A histidine on one of the target's helices is the landmark of this site, flanked by aromatic residues and close to a run of isoleucines edged with glutamates. The target is a CARD domain-containing protein from Cyprinodontiformes, possibly just one domain of it, and the binder is a nanobody.

Target sequence: MDELQRIRPEFVERMSPEMLNQLLDGLEADGVFNSLEKEAILERNQTTADKARNLIDDVKKKGEKACIKMIEQFHIGYTKRATRENPDSA

Starting nanobody: QVQLVESGGGLVQAGGSLRLSCVVSGSISRILYIGWYRQAPGKQRELVAAIILGRETRYVDSVKGRFTISKDNAKKTVYLQMNSLKPEDTADYFCNLLILTGGLEVVWGQGTQVTVSS

Predicted starting complex, target first:
Amino acid sequence: MDELQRIRPEFVERMSPEMLNQLLDGLEADGVFNSLEKEAILERNQTTADKARNLIDDVKKKGEKACIKMIEQFHIGYTKRATRENPDSA
Amino acid sequence: QVQLVESGGGLVQAGGSLRLSCVVSGSISRILYIGWYRQAPGKQRELVAAIILGRETRYVDSVKGRFTISKDNAKKTVYLQMNSLKPEDTADYFCNLLILTGGLEVVWGQGTQVTVSS
Repeated sequence: MDELQRIRPEFVERMSPEMLNQLLDGLEADGVFNSLEKEAILERNQTTADKARNLIDDVKKKGEKACIKMIEQFHIGYTKRATRENPDSA
Repeated sequence: QVQLVESGGGLVQAGGSLRLSCVVSGSISRILYIGWYRQAPGKQRELVAAIILGRETRYVDSVKGRFTISKDNAKKTVYLQMNSLKPEDTADYFCNLLILTGGLEVVWGQGTQVTVSS
């Protein structure tokens, strides 16, 4: 089963505008998206949820290496939020 | 509820080896990210090694060629084999997972101390 398809509902639900922008910036830096693709996601979609849907769907289309980079970037953003809330957690 | 328990830390002479284990309990649909992190006193927690989507590994430069991350799905255990240990490897070591259960979760272990004497 495709891991990104399985997580898609939760990925969309958990996405904030701040995390979305950080994720898109990271994926652009990693070469998954160029600037035009990033702008298309941001400009062609009204809601954060729709932007997230298009982001994960576009990453899936780009292949396995893109999927790996997205999970890595998503984990970075998610753990930064968890660390900030409980910095002494082991 | 998913829990992670690390073991295998201890005191070891420089040049020695340790194998850390992280036992995973609870129900998991998918593991998306496996990581080992470390935190030395007064320093920020840093990534040591990771497995991403079970396909790609990452290592911090200072441990490349010396440390190996792996997993055993049958035992629900994640490992960090640490060879050629140096005093600068002294830290608390933590395992971390990004998992799908009923939703997406990041789970941390309690940590295991590694002390490398010169």

Every structure and every effect on binding here is computed, not measured. Numbering is sequential along each chain rather than by an antibody scheme. Each step edits the reference, meaning the best nanobody so far.

What would you expect from serine in place of Leu32, glutamine in place of Ile52, tyrosine in place of Arg55 and phenylalanine in place of Leu98?

Prediction: Much weaker binding, so the starting design remains the reference. There, Leu32 rests on target Glu3 and Ile7, Ile52 on Ile68, Ile71 and Glu72, and Leu98 on Phe74 and His75, while Arg55 forms salt bridges with Glu3 and Glu64. The variant cannot be placed reliably, so any cost from lost hydrophobic surface or charge is an inference.

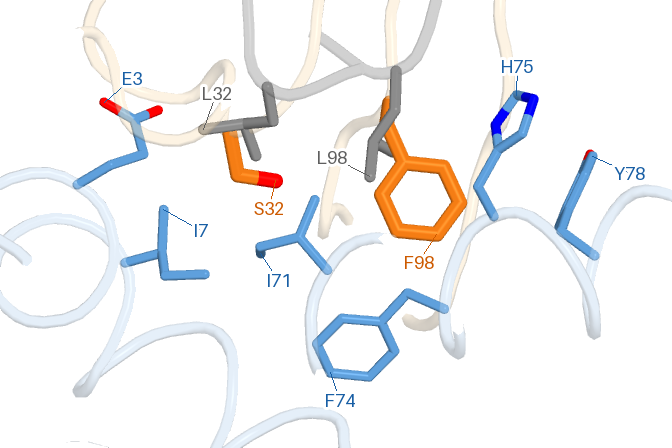
Phenylalanine in place of Leu98 and serine in place of Leu32, with old side chains gray, new ones orange, and target residues including Ile7, Phe74 and His75 blue. Throughout, dashed lines are the polar contacts of just the one model drawn; a bond that most other predictions lack is treated as absent in the text.

Are methionine in place of Leu32 and serine in place of Gly103 good or bad news for binding?

Prediction: Neutral news, and neither edit is kept. Met32 preserves the contacts with target Glu3 and Ile7 and also reaches Ile71, suggesting that another long hydrophobic side chain can serve here. Ser103, like the glycine, only grazes target Glu10.

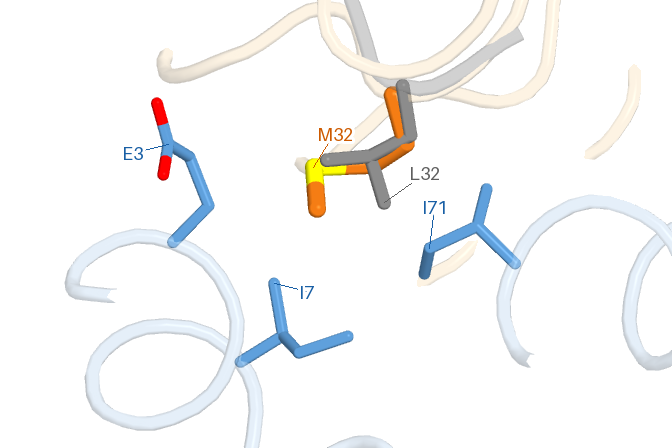
Methionine in place of Leu32, beside target Glu3, Ile7 and Ile71.

How is the bound state affected by leucine in place of Ser29, isoleucine in place of Arg30, phenylalanine in place of Tyr33 and isoleucine in place of Leu104?

Prediction: It is stabilised, and this design becomes the reference. In CDR1, Arg30 holds a positive charge close to target Arg6, whereas Ile30 lies against Arg6 and Glu3 without that repulsion. Leu29 brushes Arg6, and Phe33 stays on target His75. In CDR3, Ile104 keeps target Glu10, Phe11 and Phe74 and gains Tyr78, giving up Ile7 and Arg14, including a backbone hydrogen bond to the latter. Relief of repulsion is a plausible cause, though no edit is tested alone.

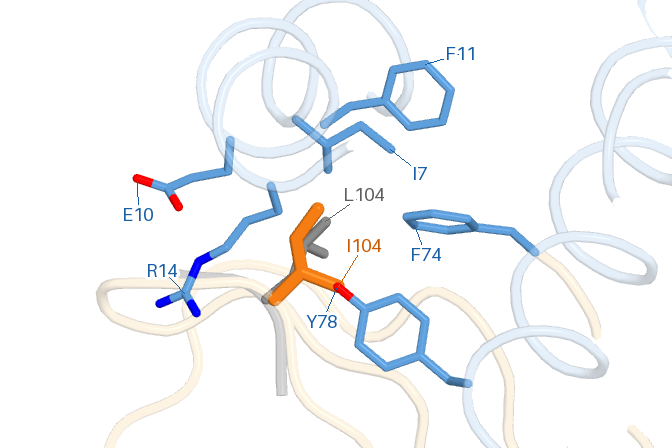
Isoleucine in place of Leu104, among target Glu10, Phe11, Arg14, Phe74 and Tyr78.

Would isoleucine in place of Gly103 and leucine in place of Val106 make this binder worse or better?

Prediction: Better, and both edits join the reference. Ile103 settles against target Glu10, which the glycine hardly reaches, and Leu106 takes over valine's contact with target Tyr78. Both add nonpolar bulk to CDR3 and may bury more surface, since even glutamate offers a hydrocarbon stem.

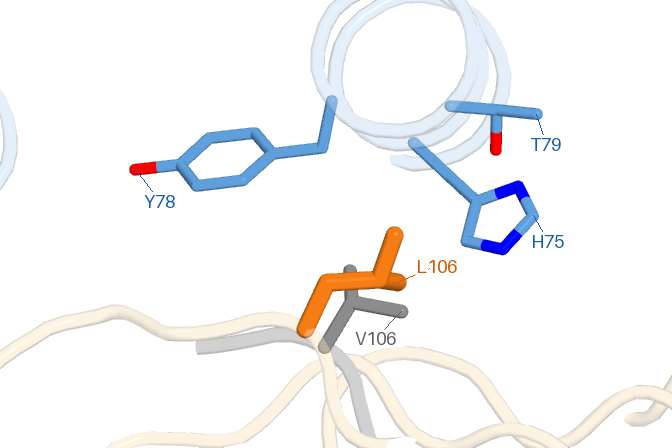
Leucine in place of Val106, near target His75, Tyr78 and Thr79.

What would you expect from phenylalanine in place of Leu29, phenylalanine in place of Leu53, glutamate in place of Arg58 and valine in place of Leu98?

Prediction: Far weaker binding, and the reference stands. Its Leu53 nestles among target Glu3, Cys67, Ile68 and Ile71, Arg58 pairs with Glu72, Leu98 now lies on His75 and Tyr78, and Leu29 is peripheral. Reversing the charge at 58 could turn attraction into repulsion, but there is no trustworthy pose to check.

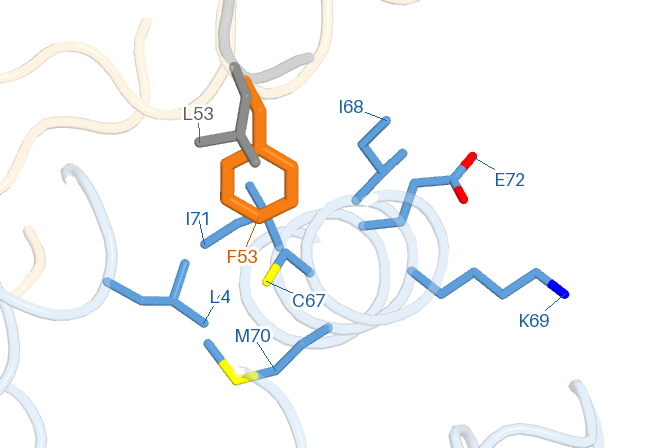
Phenylalanine in place of Leu53, laid onto the reference pose near target Cys67, Ile68 and Ile71.

Are threonine in place of Ile30 and alanine in place of Leu32 good or bad news?

Prediction: Bad news, as binding suffers greatly, and the edits are dropped. Thr30 keeps target Glu3 but loses Arg6, and Ala32 keeps Ile71 but loses Ile7. Binder Leu98 also leaves target Tyr78. The smaller side chains seem too short to cover this part of the site.

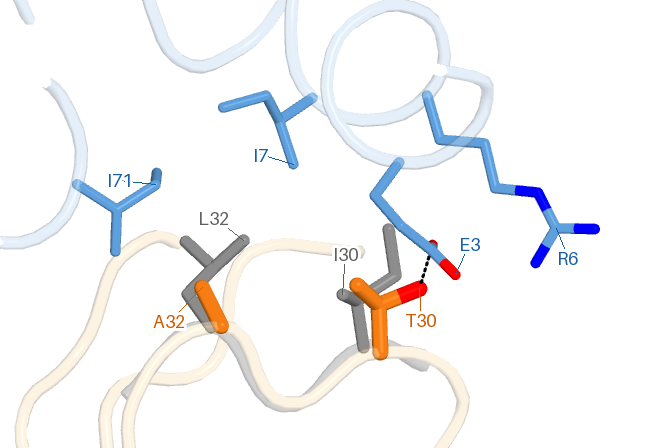
Threonine in place of Ile30 and alanine in place of Leu32, with target Glu3, Arg6, Ile7 and Ile71.

How does the bound state respond to tyrosine in place of Phe33, phenylalanine in place of Leu53, glutamate in place of Ile104 and isoleucine in place of Leu106?

Prediction: It is strongly destabilised, and the reference holds. Position 104 loses its hold on target Glu10, Phe11, Phe74 and Tyr78, and neighbouring Ile103 leaves Glu10. A carboxylate probably suits neither the aromatic patch nor the nearby acid. The other edits add target contacts (Tyr33 with Ile71, Phe53 with Leu4, Ile106 with His75) without rescuing the design.

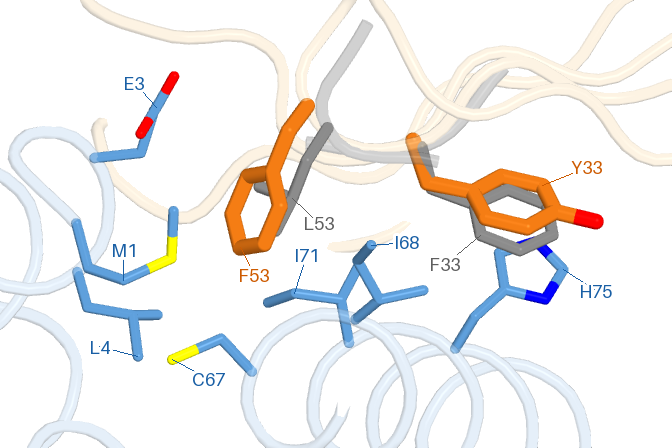
Phenylalanine in place of Leu53 and tyrosine in place of Phe33, with target Leu4, Ile68, Ile71 and His75.

Would lysine in place of Leu98 and alanine in place of Gly102 make binding worse or better?

Prediction: Much worse, so neither is adopted. In the reference, Gly102 only skims target Glu10, while Leu98 sits against His75 and Tyr78. Burying a charge beside those rings is the likelier problem, although the variant has no dependable pose.

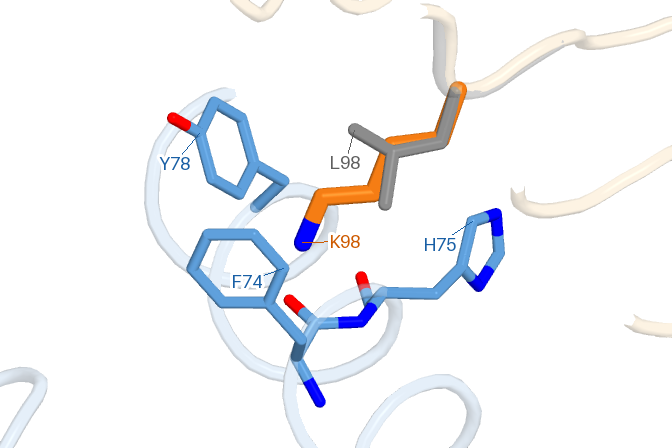
Lysine in place of Leu98, laid onto the reference pose beside target Phe74, His75 and Tyr78.

What would you expect from isoleucine in place of Leu53 and lysine in place of Arg55?

Prediction: Weaker binding, leaving the reference unchanged. Ile53 retains target Glu3, Ile68 and Ile71 but misses Cys67. Lys55 pairs with target Glu64 but no longer with Glu3. Shape apparently matters in CDR2: leucine branches farther from the backbone, and arginine's broad charged group can span neighbouring acids.

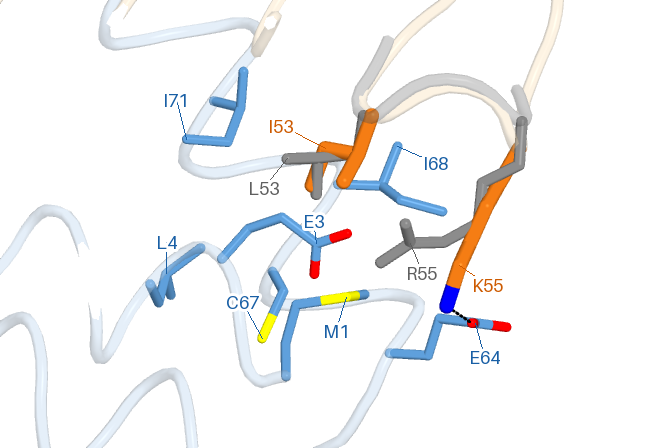
Isoleucine in place of Leu53 and lysine in place of Arg55, with target Glu3, Glu64 and Cys67.

Is it good or bad news to have lysine in place of Arg55, isoleucine in place of Leu98, arginine in place of Leu100 and isoleucine in place of Leu106?

Prediction: Very bad news for binding, and nothing is carried forward. The edits alter the partners of target Glu3, Glu64, His75 and Tyr78, and put a charge where Leu100 meets target Ile7. No reliable complex emerges, so the cause stays open.

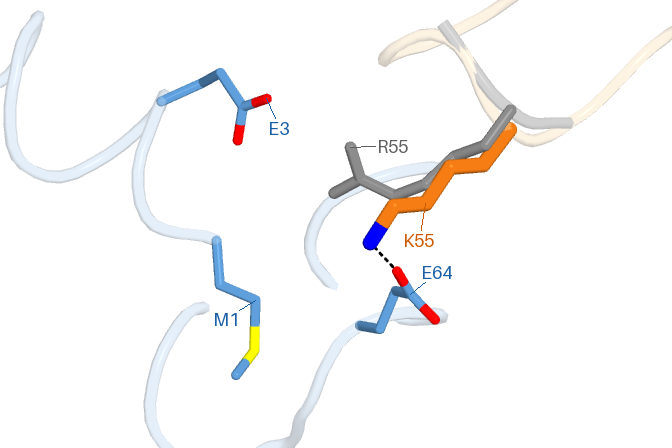
Lysine in place of Arg55, near target Met1, Glu3 and Glu64.

How would you characterise the bound state with leucine in place of Ile52 and asparagine in place of Leu53?

Prediction: Greatly destabilised, so the reference stays. Leu52 holds target Ile68 and Glu72 but loses Ile71. Asn53 gives up target Cys67 and Ile68 while picking up Met1. A polar amide is probably a poor cover for this hydrophobic patch, and altered branching at 52 may add to the cost.

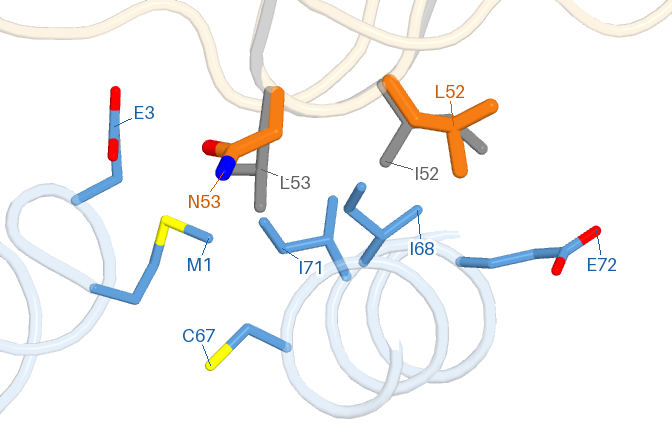
Asparagine in place of Leu53 and leucine in place of Ile52, with target Cys67, Ile68, Ile71 and Glu72.

Would tyrosine in place of Phe33 and lysine in place of Arg58 make this binder worse or better?

Prediction: Neither, and the reference is retained. Tyr33 meets target His75 as phenylalanine does, and Lys58 preserves the salt bridge to target Glu72. Either ring seems acceptable at 33, and either positive side chain at 58.

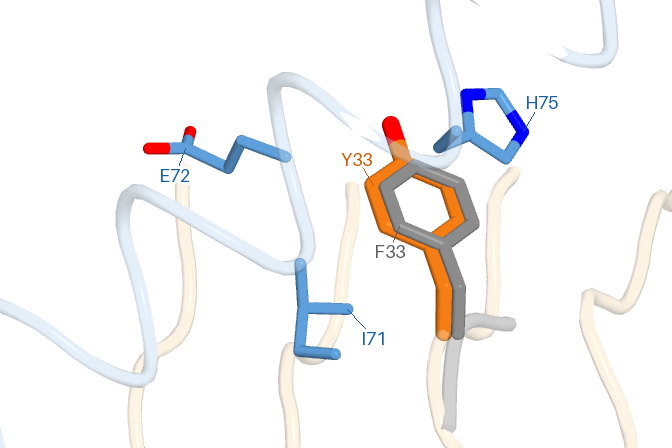
Tyrosine in place of Phe33, beside target Ile71, Glu72 and His75.

What would you expect from isoleucine in place of Phe33 and glycine in place of Leu98?

Prediction: Much weaker binding, and both edits are discarded. Ile33 still touches target His75, but Gly98 scarcely reaches it and loses Tyr78. The binder's framework Tyr37 also comes away from His75. Removing the leucine side chain plausibly leaves a hollow beside the histidine.

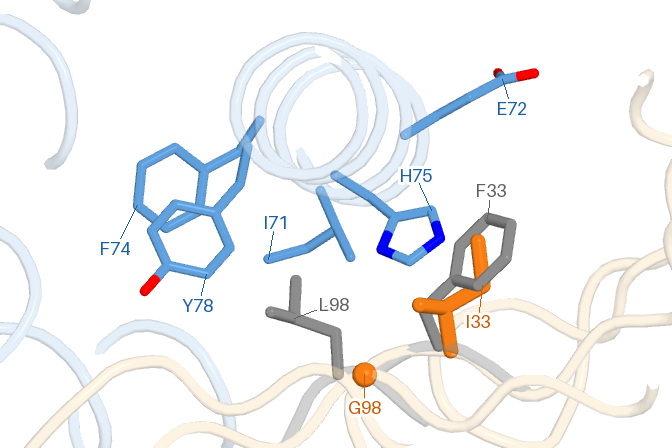
Glycine in place of Leu98 and isoleucine in place of Phe33, around target Phe74, His75 and Tyr78.

Are threonine in place of Ile31 and serine in place of Thr101 good or bad news for binding?

Prediction: Neutral news, with no change of reference. Neither position has a lasting contact with the target before or after, which probably explains the tolerance.

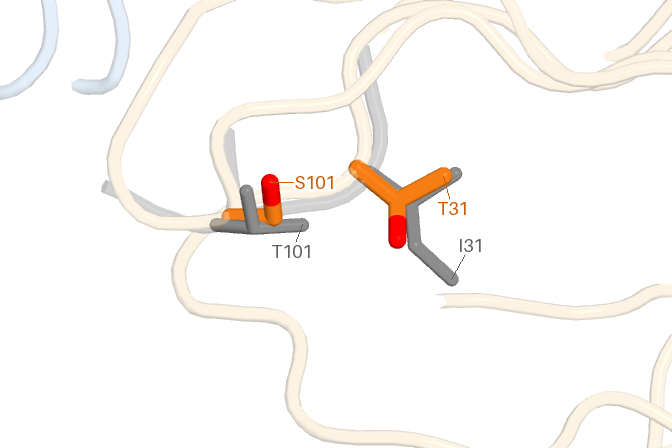
Threonine in place of Ile31 and serine in place of Thr101, with no target residue near enough to draw.

What happens to the bound state with isoleucine in place of Leu32, tryptophan in place of Phe33, alanine in place of Arg55 and leucine in place of Ile104?

Prediction: It is severely destabilised, and the reference remains. Ala55 forfeits the salt bridges to target Glu3 and Glu64, and Ile32 loses Ile71. Leu104 trades target Phe11 and Tyr78 for Ile7 and a backbone hydrogen bond to Glu10. Trp33 gains target Glu72 and a hydrogen bond to His75, apparently too little compensation.

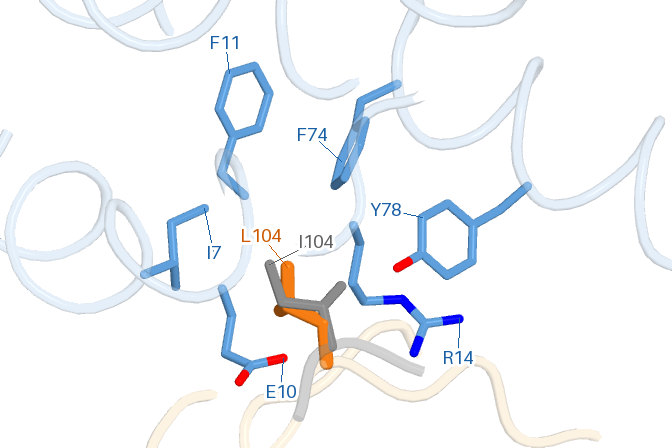
Leucine in place of Ile104, among target Ile7, Glu10, Phe11, Phe74 and Tyr78.

Would binding be worse or better with phenylalanine in place of Leu29, tryptophan in place of Phe33, lysine in place of Arg55 and aspartate in place of Gly102?

Prediction: Worse, so these edits are set aside. Phe29 and Asp102 stay at the fringe, by target Arg6 and Glu10 respectively. Trp33 again hydrogen bonds to target His75, and Lys55 again keeps Glu64 but misses Glu3. That recurring loss is a reasonable suspect, though it is never isolated.

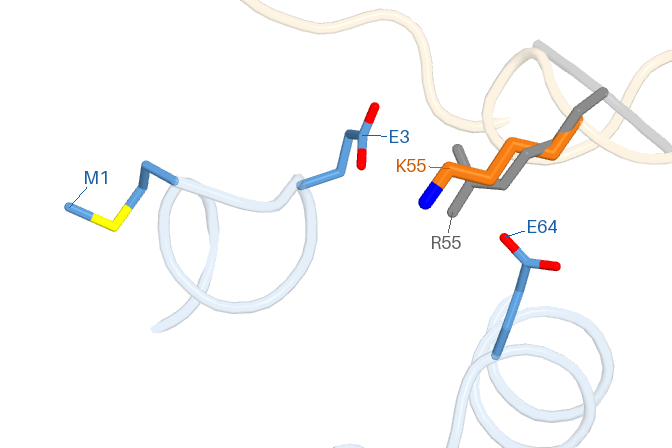
Lysine in place of Arg55, with target Met1, Glu3 and Glu64.

What would you expect from phenylalanine in place of Glu56 and valine in place of Leu98?

Prediction: Far weaker binding, and the reference is unchanged. Phe56 lies on target Ile68 as the glutamate does. Val98 keeps target His75 but exchanges Tyr78 for Phe74, and binder Arg55 sits less snugly against target Glu64. Valine may be too short, but these modest shifts do not fully explain so large a drop.

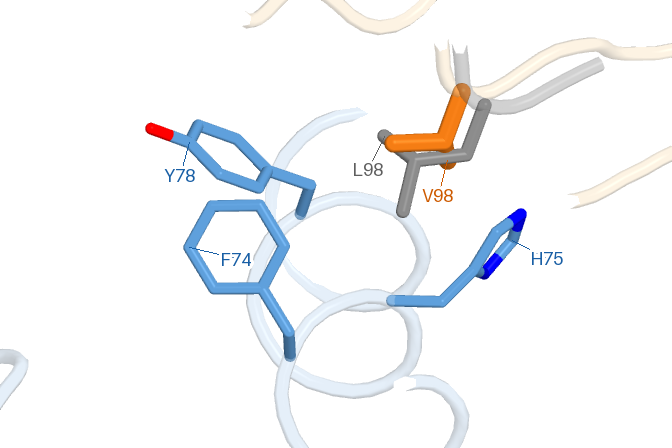
Valine in place of Leu98, beside target Phe74, His75 and Tyr78.

Are tryptophan in place of Leu53 and tyrosine in place of Arg55 good or bad news?

Prediction: Bad news, with binding falling sharply, and neither is kept. Trp53 reaches target Leu4 but loses Cys67. Tyr55 offers a hydrogen bond to target Glu64 where arginine forms salt bridges with Glu3 and Glu64. A neutral ring is probably a poor substitute at this acidic edge.

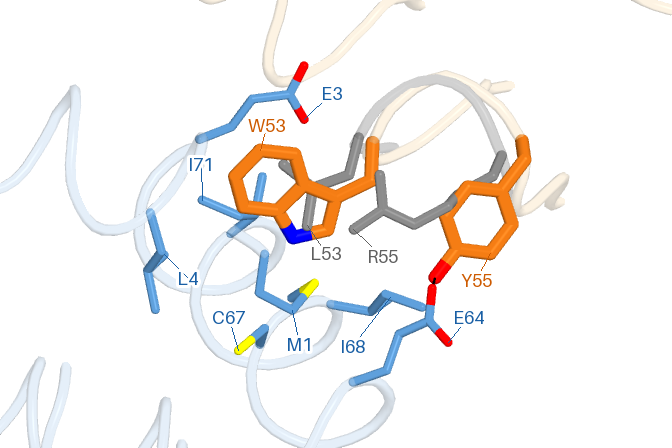
Tryptophan in place of Leu53 and tyrosine in place of Arg55, with target Glu3, Leu4, Glu64 and Cys67.

How does the bound state fare with glycine in place of Leu29, valine in place of Phe33, glutamate in place of Ile52 and glutamine in place of Asn96?

Prediction: It is heavily destabilised, and the reference stands. Glu52 loses target Ile71 and brings its negative charge close to Glu72, a likely penalty. Gly29 has no lasting contact, Val33 stays on target His75, and Gln96 keeps the hydrogen bond to His75 while adding another to Thr79. Binder Ile30, Leu32 and Ile104 also shed contacts, suggesting a wider disturbance.

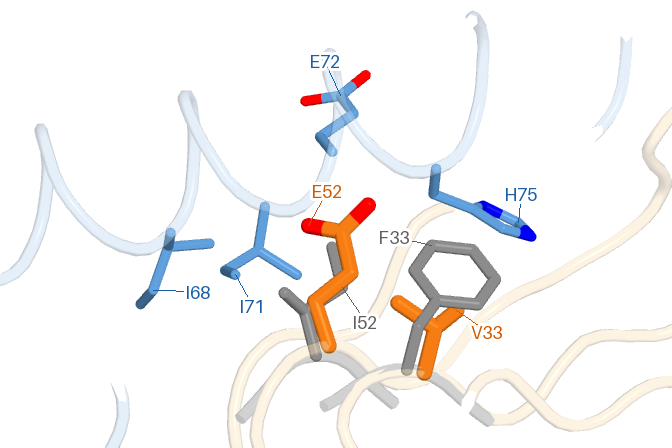
Glutamate in place of Ile52 and valine in place of Phe33, with target Ile68, Ile71, Glu72 and His75.

The best design overall comes from the fourth step and is predicted to bind far better than the start. It carries Leu29, Ile30, Phe33 and Ile104 from the third step, plus Ile103 and Leu106.

Final nanobody: QVQLVESGGGLVQAGGSLRLSCVVSGSILIILFIGWYRQAPGKQRELVAAIILGRETRYVDSVKGRFTISKDNAKKTVYLQMNSLKPEDTADYFCNLLILTGIIELVWGQGTQVTVSS

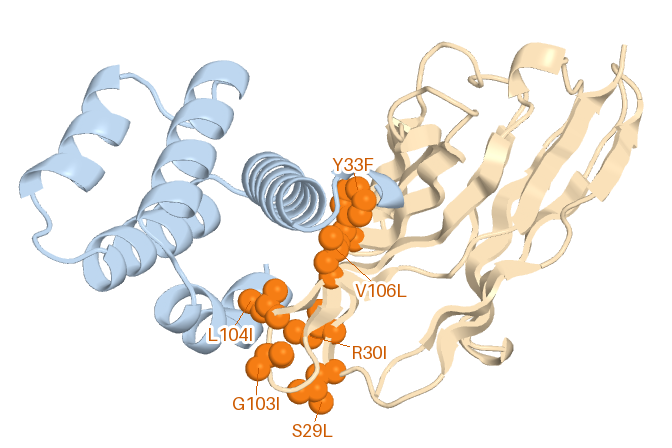
The whole final complex, with the target pale blue, the binder pale orange and side chains that differ from the start as orange spheres.

Against this target, the predictions favor well-fitted hydrophobic side chains bordered by positive charges. Binder Leu32, Ile52, Leu53 and Leu100 cover the patch formed by target Ile7, Cys67, Ile68 and Ile71, with methionine apparently tolerated at 32. Around target His75 and Tyr78, the favored binder set is phenylalanine or tyrosine at 33, Tyr37, a hydrogen-bonding Asn96, and leucines at 98 and 106. Binder Ile103 and Ile104 extend the cover to target Glu10, Phe11 and Phe74, and uncharged Ile30 sits beside target Arg6. The target's acids are best met by arginine at 55, for Glu3 and Glu64, and arginine or lysine at 58, for Glu72.

The predictions disfavor acids at binder positions 52, 58 and 104, positive charges at 98 and 100, and small side chains at 32. Every step that replaces Ile52, Leu53, Arg55 or Leu98 lowers predicted binding, even with similar residues. Those edits always come with others, so individual blame is uncertain, but these are the side chains to preserve first.